Scientist: The target is a PEBP-like protein from Clonostachys: MSQTPPGYKYSTDQALTVTVANAAVAPGSYVPIQTLSEPVASPGLDFSNISSTSAHVVVMLDLDPPLADEDRKYAPLLHWLTAIPSGVSSLAANDTTTEAIAPYVPPQPPAGSAPHRYVTLLLKDTRDKFSAPAGFEGPYEDLFARVNFDLDGFIKAGGFEIEAAHWFTTKPAE

The starting design is a 66-residue minibinder: MEGLSKEEKIELLKKANRAASRFFRRAIREARRSGASPEDILTLKIALAENFIVFLRAYELIANEQ

Predicted complex (target, then binder):
Amino acid sequence: MSQTPPGYKYSTDQALTVTVANAAVAPGSYVPIQTLSEPVASPGLDFSNISSTSAHVVVMLDLDPPLADEDRKYAPLLHWLTAIPSGVSSLAANDTTTEAIAPYVPPQPPAGSAPHRYVTLLLKDTRDKFSAPAGFEGPYEDLFARVNFDLDGFIKAGGFEIEAAHWFTTKPAE
Amino acid sequence: MEGLSKEEKIELLKKANRAASRFFRRAIREARRSGASPEDILTLKIALAENFIVFLRAYELIANEQ
Repeated sequence: MSQTPPGYKYSTDQALTVTVANAAVAPGSYVPIQTLSEPVASPGLDFSNISSTSAHVVVMLDLDPPLADEDRKYAPLLHWLTAIPSGVSSLAANDTTTEAIAPYVPPQPPAGSAPHRYVTLLLKDTRDKFSAPAGFEGPYEDLFARVNFDLDGFIKAGGFEIEAAHWFTTKPAE
Repeated sequence: MEGLSKEEKIELLKKANRAASRFFRRAIREARRSGASPEDILTLKIALAENFIVFLRAYELIANEQ
């Protein structure tokens, strides 16, 4: 079964395991925002079911900002972008030893919104090591580099291939 | 500040966001190079994310003004 939201442009049958606050997040599930509200510096990832002979890039996106079906004018919002070297098939939650290209920002859909879909893509990187594609240099601490993130352009310019995915939904506390 | 146009508010927000982003990125890099504890680096990463959320909310408010 597809590991991306129904109707999403990108699809794969290969699952990526995502862990937040020491718990695996069930693929395609609704997750209460309270479960995600503990301070978390980054998710844990496991993709040991996938060959690790290549490097990878991880991209996490909110597909529905600000107000889901009612208004998606900021979609997609880049929540996390990080590179994983070849030979590595997992990343510990709250890793403090490496620096993400776009540091993780936890889901925080605005009050009044219907649930937002959060997708995480594992992209195969055919190059020996990550180099930001032209136009994608960031800095991603800057909000304006993350709003309306051009995922299609990023994948094309970097020559990346989708290899695994995960998604879940959450909605605001009030 | 209350008399600023939407465009002027967005420009100030962009400047503030860039300054805060540079501060946190540099603080994390320096802490790591200096051998700071994993707990201290984690605290800085969380603060960076919280700061980003503040700017995201401010942008949403300004963008929705009439």

How does it sit?

Colleague: Every structure and outcome here is computed, not measured. Two binder helices lie against a surface made mostly of loops. On helix 1, Asn17, Ser21 and Arg32 hydrogen-bond to the target's backbone, while Arg25 and Arg29 form salt bridges with target Glu141 and Glu99. Helix 2 sets Phe52, Ile53, Leu56 and Tyr59 against a largely hydrophobic patch that includes target Tyr74, Leu77, Val105, Leu143 and Phe144.

Scientist: Would ordering p.Ser21Val with p.Ala63Glu give me a better binder?

Colleague: No, a far worse one is predicted. Binder Ser21 hydrogen-bonds to the backbone of target Glu141; valine still touches that residue but has no hydroxyl to make the bond. Binder Lys45 also loses its bond to target Thr98. Position 63 only grazes target Tyr74, before and after.

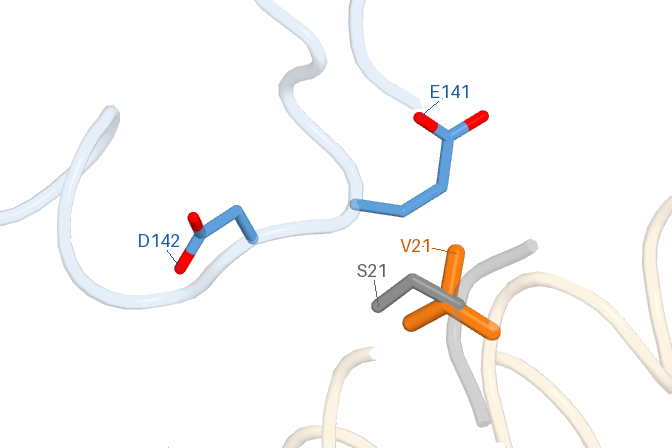
The p.Ser21Val mutation beside target Glu141 and Asp142, with the old side chain gray, the new one orange and target residues blue. Here and below, any dashes link polar atoms that lie close in one sampled model; the text goes by what most predictions agree on, which may be fewer bonds.

Scientist: Could you check whether p.Ala63Glu alone gives the target a stronger partner?

Colleague: Yes, a stronger one is expected, and it becomes the parent, the design that further mutations build on. The glutamate brushes target Lys73 as well as Tyr74, so attraction to the lysine may help. This also points to Val21 as the problem in the previous design.

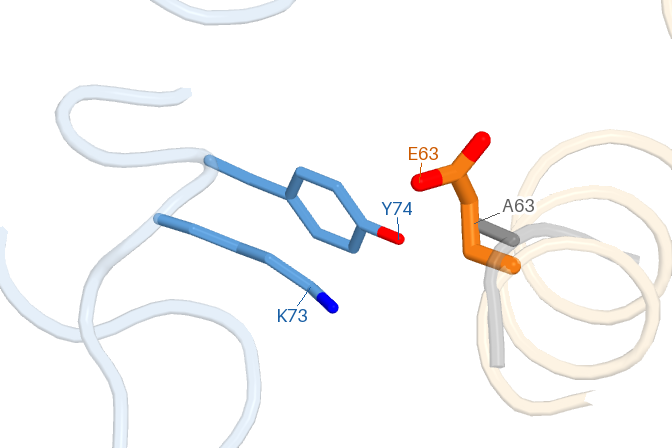
The p.Ala63Glu mutation beside target Lys73 and Tyr74.

Scientist: Suppose p.Ala49Asn and p.Glu60His were introduced. What would happen to binding?

Colleague: It is predicted to weaken greatly. In the parent, Ala49 rests on target Val105 and Glu60 on target Tyr74, but this design cannot be placed reliably. A larger, polar asparagine may fit poorly against valine, though the two mutations are not separated here.

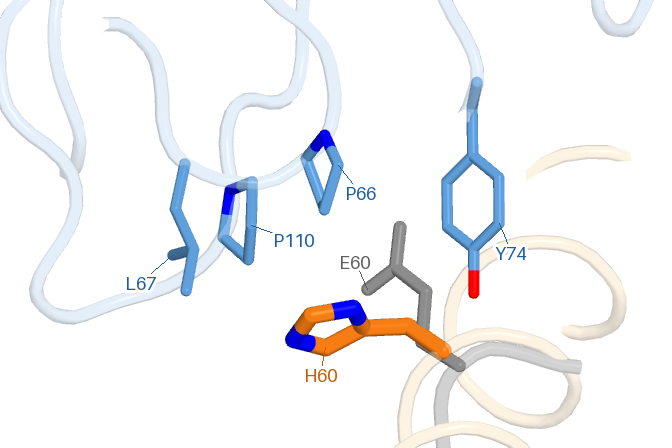
The p.Glu60His mutation with target Pro66, Leu67, Tyr74 and Pro110.

Scientist: Would p.Asn17Ala give me a better binder than I have now?

Colleague: No, it is computed to be worse. Binder Asn17 hydrogen-bonds to the backbone of target Leu143, whereas alanine makes no lasting contact. Binder Ser21 also loses a bond to the backbone of target Asp142, suggesting that the amide helps seat this stretch of helix 1.

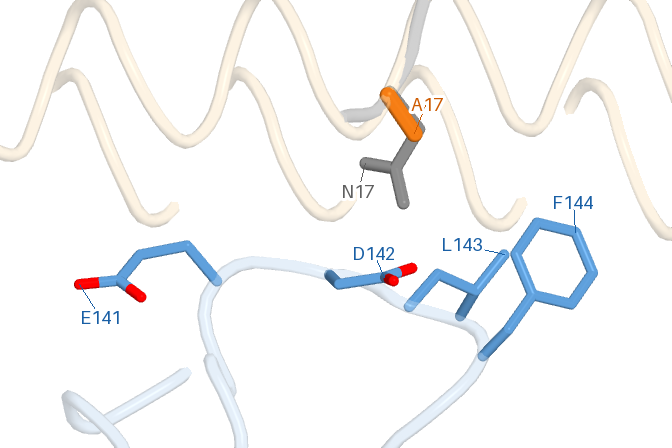
The p.Asn17Ala mutation with target Asp142, Leu143 and Phe144.

Scientist: Does p.Pro38Glu with p.Phe52Gln make a stronger partner than the parent?

Colleague: No, a much weaker one is predicted, with no dependable binding position. The parent's Pro38 lies against target Thr96, and its Phe52 against target Val105, Leu143 and Arg146. Losing the ring's hydrophobic packing is a plausible cost, but replacing proline may matter too.

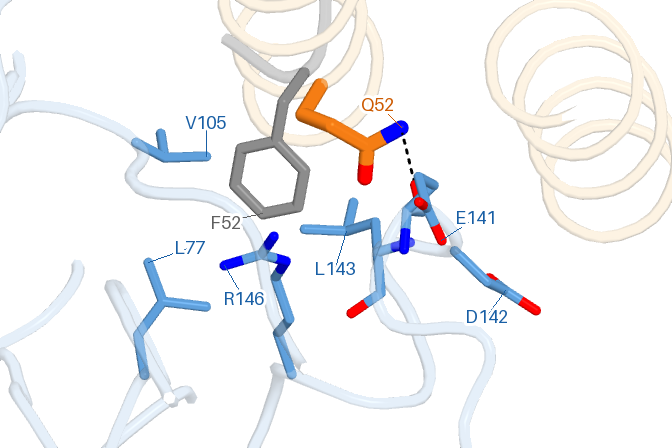
The p.Phe52Gln mutation among target Leu77, Val105, Leu143 and Arg146.

Scientist: What would happen with p.Asn17Arg and p.Arg29Ala?

Colleague: Modelled binding falls sharply, and the placement becomes uncertain. The binder gives up both the amide that bonds to target Leu143 and the arginine that pairs with target Glu99. A long arginine may be a poor substitute at position 17, but either change could be responsible.

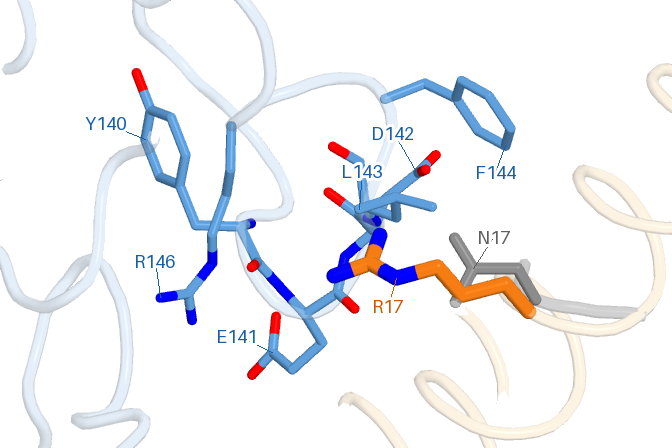
The p.Asn17Arg mutation, laid onto the parent's pose, near target Asp142, Leu143 and Phe144.

Scientist: Would ordering p.Arg32Leu with p.Phe52Glu get me a better binder?

Colleague: No, a far worse one is expected, and no trustworthy arrangement emerges. Leucine cannot reproduce the bonds from binder Arg32 to the backbone of target Thr96 and Thr98. Glutamate at 52 would put a charge against target Val105 and Leu143, probably costly even with target Arg146 nearby.

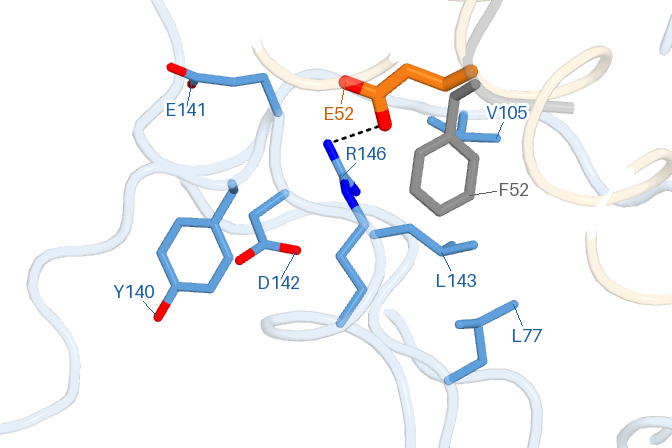
The p.Phe52Glu mutation among target Leu77, Val105, Leu143 and Arg146.

Scientist: Could you check whether p.Leu13Ser with p.Phe55Ile makes a stronger partner?

Colleague: It makes a much weaker one in the prediction, without a settled position. Binder Leu13 and Phe55 only skim target Phe144 and Leu143, respectively, so the contacts do not explain a loss this large. The mutations might disturb the binder's own fold.

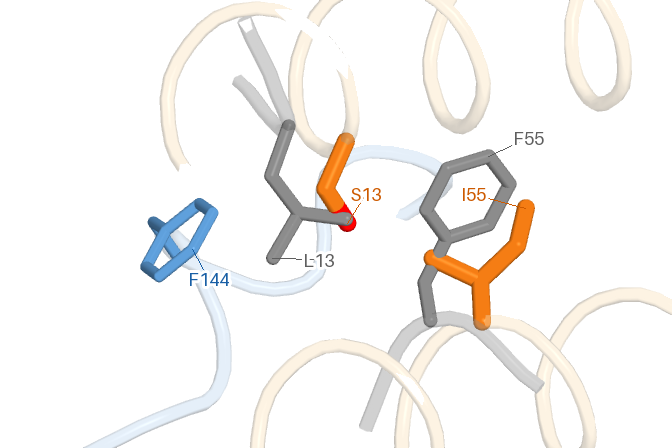
The p.Phe55Ile and p.Leu13Ser mutations with target Phe144.

Scientist: Suppose I introduce p.Phe52Tyr and p.Glu63Ala. How does binding change?

Colleague: It is predicted to weaken severely, leaving the placement unclear. Restoring Ala63 gives up the light touch on target Lys73, but merely returns that position to its starting state. Suspicion therefore falls on binder Tyr52, whose added hydroxyl may not fit where phenylalanine meets target Val105, Leu143 and Arg146.

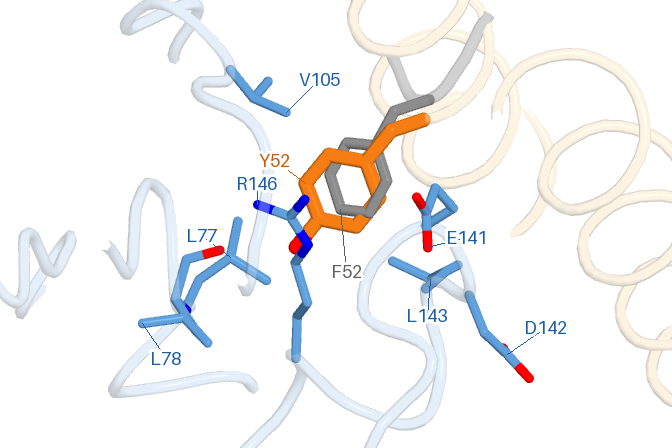
The p.Phe52Tyr mutation, laid onto the parent's pose, among target Leu77, Val105, Leu143 and Arg146.

Scientist: Would p.Arg18Lys with p.Ile41Leu give me a better binder?

Colleague: Yes, a better one is predicted, and both mutations join Glu63 in the parent. Binder Arg18 grazes target Asp142, while lysine has no persistent contact. Leucine at 41 sits on target Thr96, as isoleucine does. Binder Arg32 and Lys45 lose their bonds to target Thr98, and binder Pro38 leaves Thr96. The contacts do not account for the gain, and neither mutation can take sole credit.

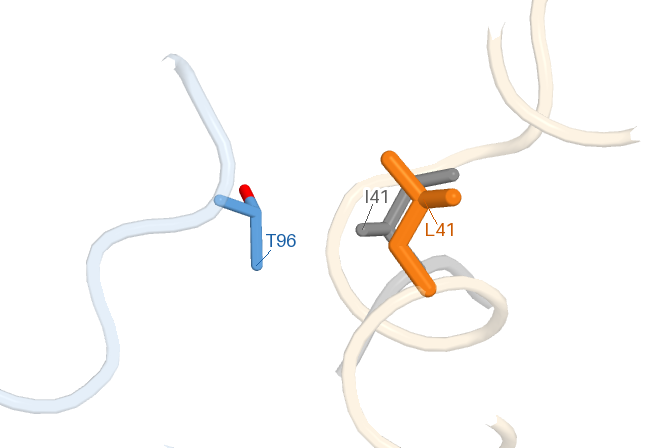
The p.Ile41Leu mutation beside target Thr96.

Scientist: Does p.Thr43Tyr with p.Phe52Gln give the target a stronger partner?

Colleague: No, a weaker one is computed. Neither side chain at binder position 43 holds a contact. Gln52 keeps touching target Val105 and Arg146, and hydrogen-bonds to Arg146 and the backbone of target Tyr140 and Glu141. However, it loses the ring's packing against target Leu77 and Leu143, while binder Leu41 and Leu42 leave target Thr96 and Ala41. The new polar bonds apparently do not repay the lost packing.

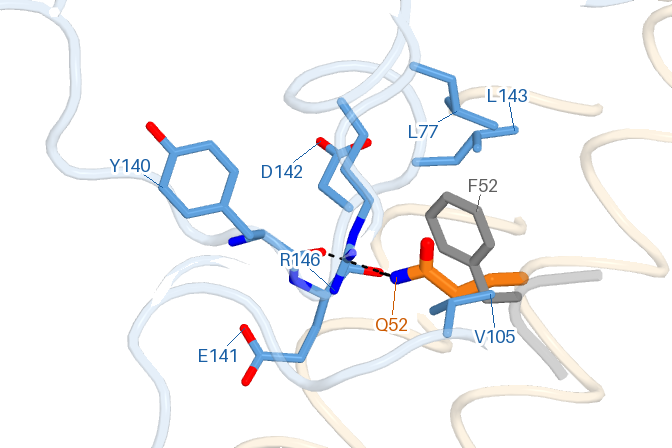
The p.Phe52Gln mutation with target Val105, Tyr140, Glu141 and Arg146.

Scientist: What would p.Ile53Ser do to binding?

Colleague: A large loss is predicted. Binder Ile53 lies against target Val105 and Gln108; serine offers only a hydrogen bond to Gln108. Binder Asn17 also trades its bond to target Leu143 for one to Asp142, and binder Leu42 and Lys45 come off target Ala41. Nonpolar bulk at 53 seems to help hold the wider interface in place.

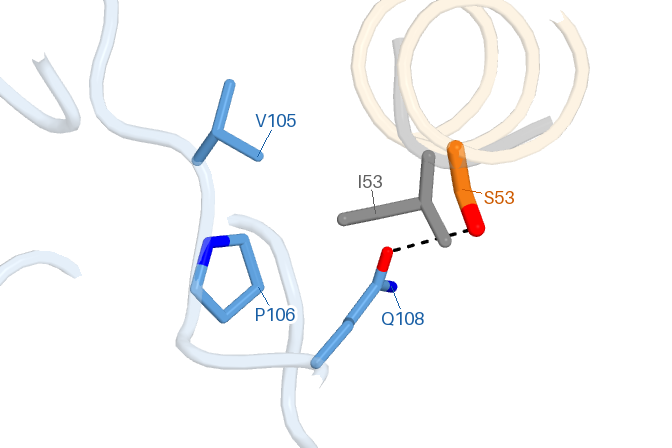
The p.Ile53Ser mutation beside target Val105, Pro106 and Gln108.

Scientist: Would ordering p.Phe55Leu with p.Glu60His improve on what I have?

Colleague: Yes, it is expected to bind better, and it becomes the parent. Position 55 still just skims target Leu143. Binder His60 keeps glutamate's contacts with target Pro66 and Tyr74 and adds Leu67, a fairly nonpolar corner that may prefer a ring to a carboxylate. Binder Leu13, Asn17 and Leu56 gain contacts with target Phe144, Asp142 and Tyr74, respectively, though binder Ser21 loses its bond to target Glu141 and binder Tyr59 leaves Leu143. Neither mutation is isolated, but histidine is evidently tolerated here, which casts suspicion on Asn49 in the earlier pairing.

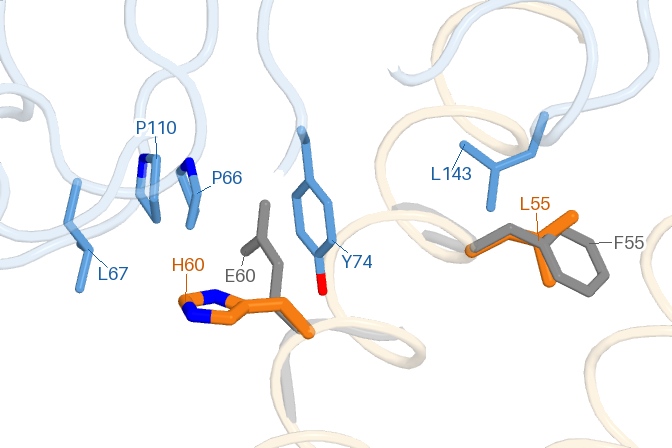
The p.Glu60His and p.Phe55Leu mutations with target Pro66, Leu67, Tyr74 and Leu143.

Scientist: Could you check whether p.Phe52Tyr with p.Glu63Asn makes a stronger partner?

Colleague: A far weaker one is predicted, and it has no reliable placement. The parent's Glu63 now forms a salt bridge with target Lys73 and a hydrogen bond with target Tyr74; neutral asparagine cannot keep the charge pair. Tyrosine again brings a hydroxyl to the hydrophobic site around target Leu77 and Leu143. Both may contribute.

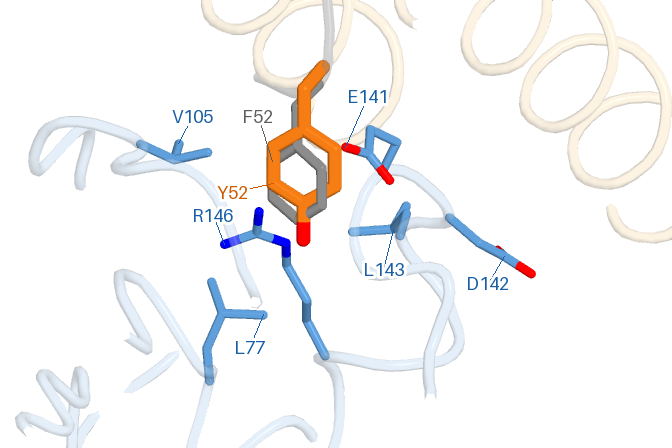
The p.Phe52Tyr mutation among target Leu77, Val105, Leu143 and Arg146.

Scientist: Suppose p.Leu56Arg and p.His60Glu were introduced. What then?

Colleague: Computed binding drops steeply. Binder Leu56 touches target Tyr74 and Leu143, whereas arginine lies against Leu77 and Leu143, probably poor surroundings for a charge. Glutamate at 60 retains target Tyr74 but loses Pro66 and Leu67. Binder Glu63 also loses its hold on target Lys73 and Tyr74. New packing by binder Arg29 and Tyr59 does not appear to compensate.

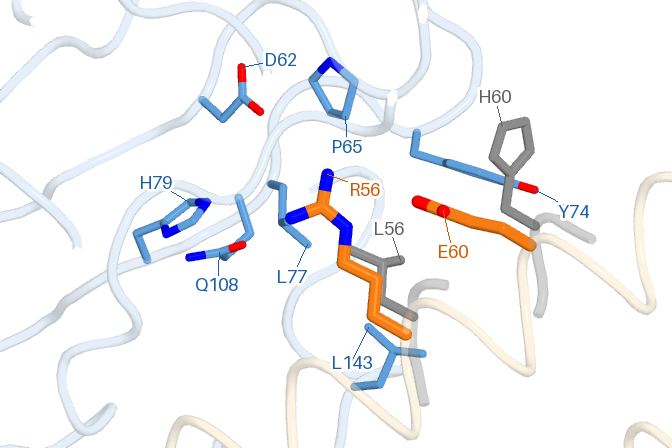
The p.Leu56Arg and p.His60Glu mutations with target Tyr74, Leu77 and Leu143.

Scientist: Would p.Asn17Ala with p.His60Phe give me a better binder?

Colleague: No, a roughly equivalent one is predicted, so the parent stays. Binder Ala17 touches target Phe144 but lacks asparagine's bonds to Asp142 and Leu143, and binder Ser21 loses its bond to Asp142. Phenylalanine keeps histidine's contacts and adds target Pro110. Since p.Asn17Ala alone is unfavorable in an earlier parent, the larger ring may be offsetting that cost.

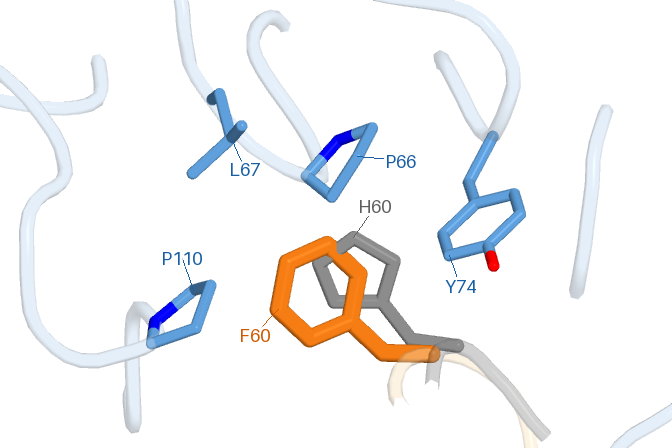
The p.His60Phe mutation with target Pro66, Leu67, Tyr74 and Pro110.

Scientist: Which design is best overall?

Colleague: The one carrying p.Arg18Lys, p.Ile41Leu, p.Phe55Leu, p.Glu60His and p.Ala63Glu. It is predicted to bind far better than the start, and its interface is modelled with confidence. Its sequence is: MEGLSKEEKIELLKKANKAASRFFRRAIREARRSGASPEDLLTLKIALAENFIVLLRAYHLIENEQ

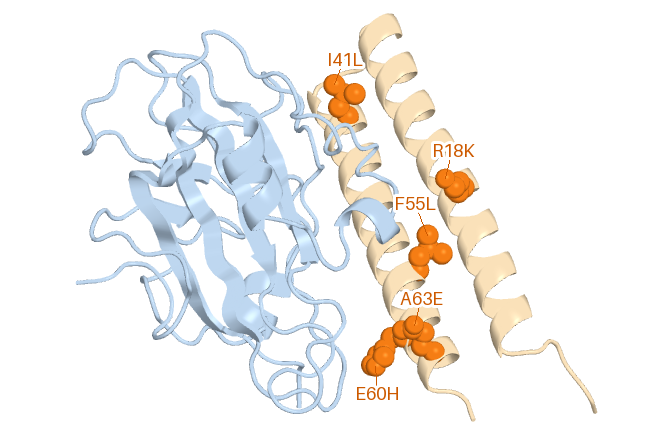
The whole final complex, with the target pale blue, the binder pale orange and side chains that differ from the start as orange spheres.

Scientist: What does this target want from a binder?

Colleague: The predictions favor a hydrophobic center on helix 2, with Phe52, Ile53 and Leu56 covering target Tyr74, Leu77, Val105 and Leu143, and probably a small residue at 49. Further along, they favor a ring at 60 against target Pro66 and Leu67, and glutamate at 63 near target Lys73. On helix 1, they favor compact hydrogen-bonding side chains, Asn17 and Ser21, along the target's backbone from Glu141 to Leu143.

They argue against polar or charged replacements in the center, even tyrosine at 52, and against removing those helix 1 hydrogen bonds without compensation. Much of this is inferred from paired mutations; the most direct support is for binder Asn17, Ile53 and Glu63.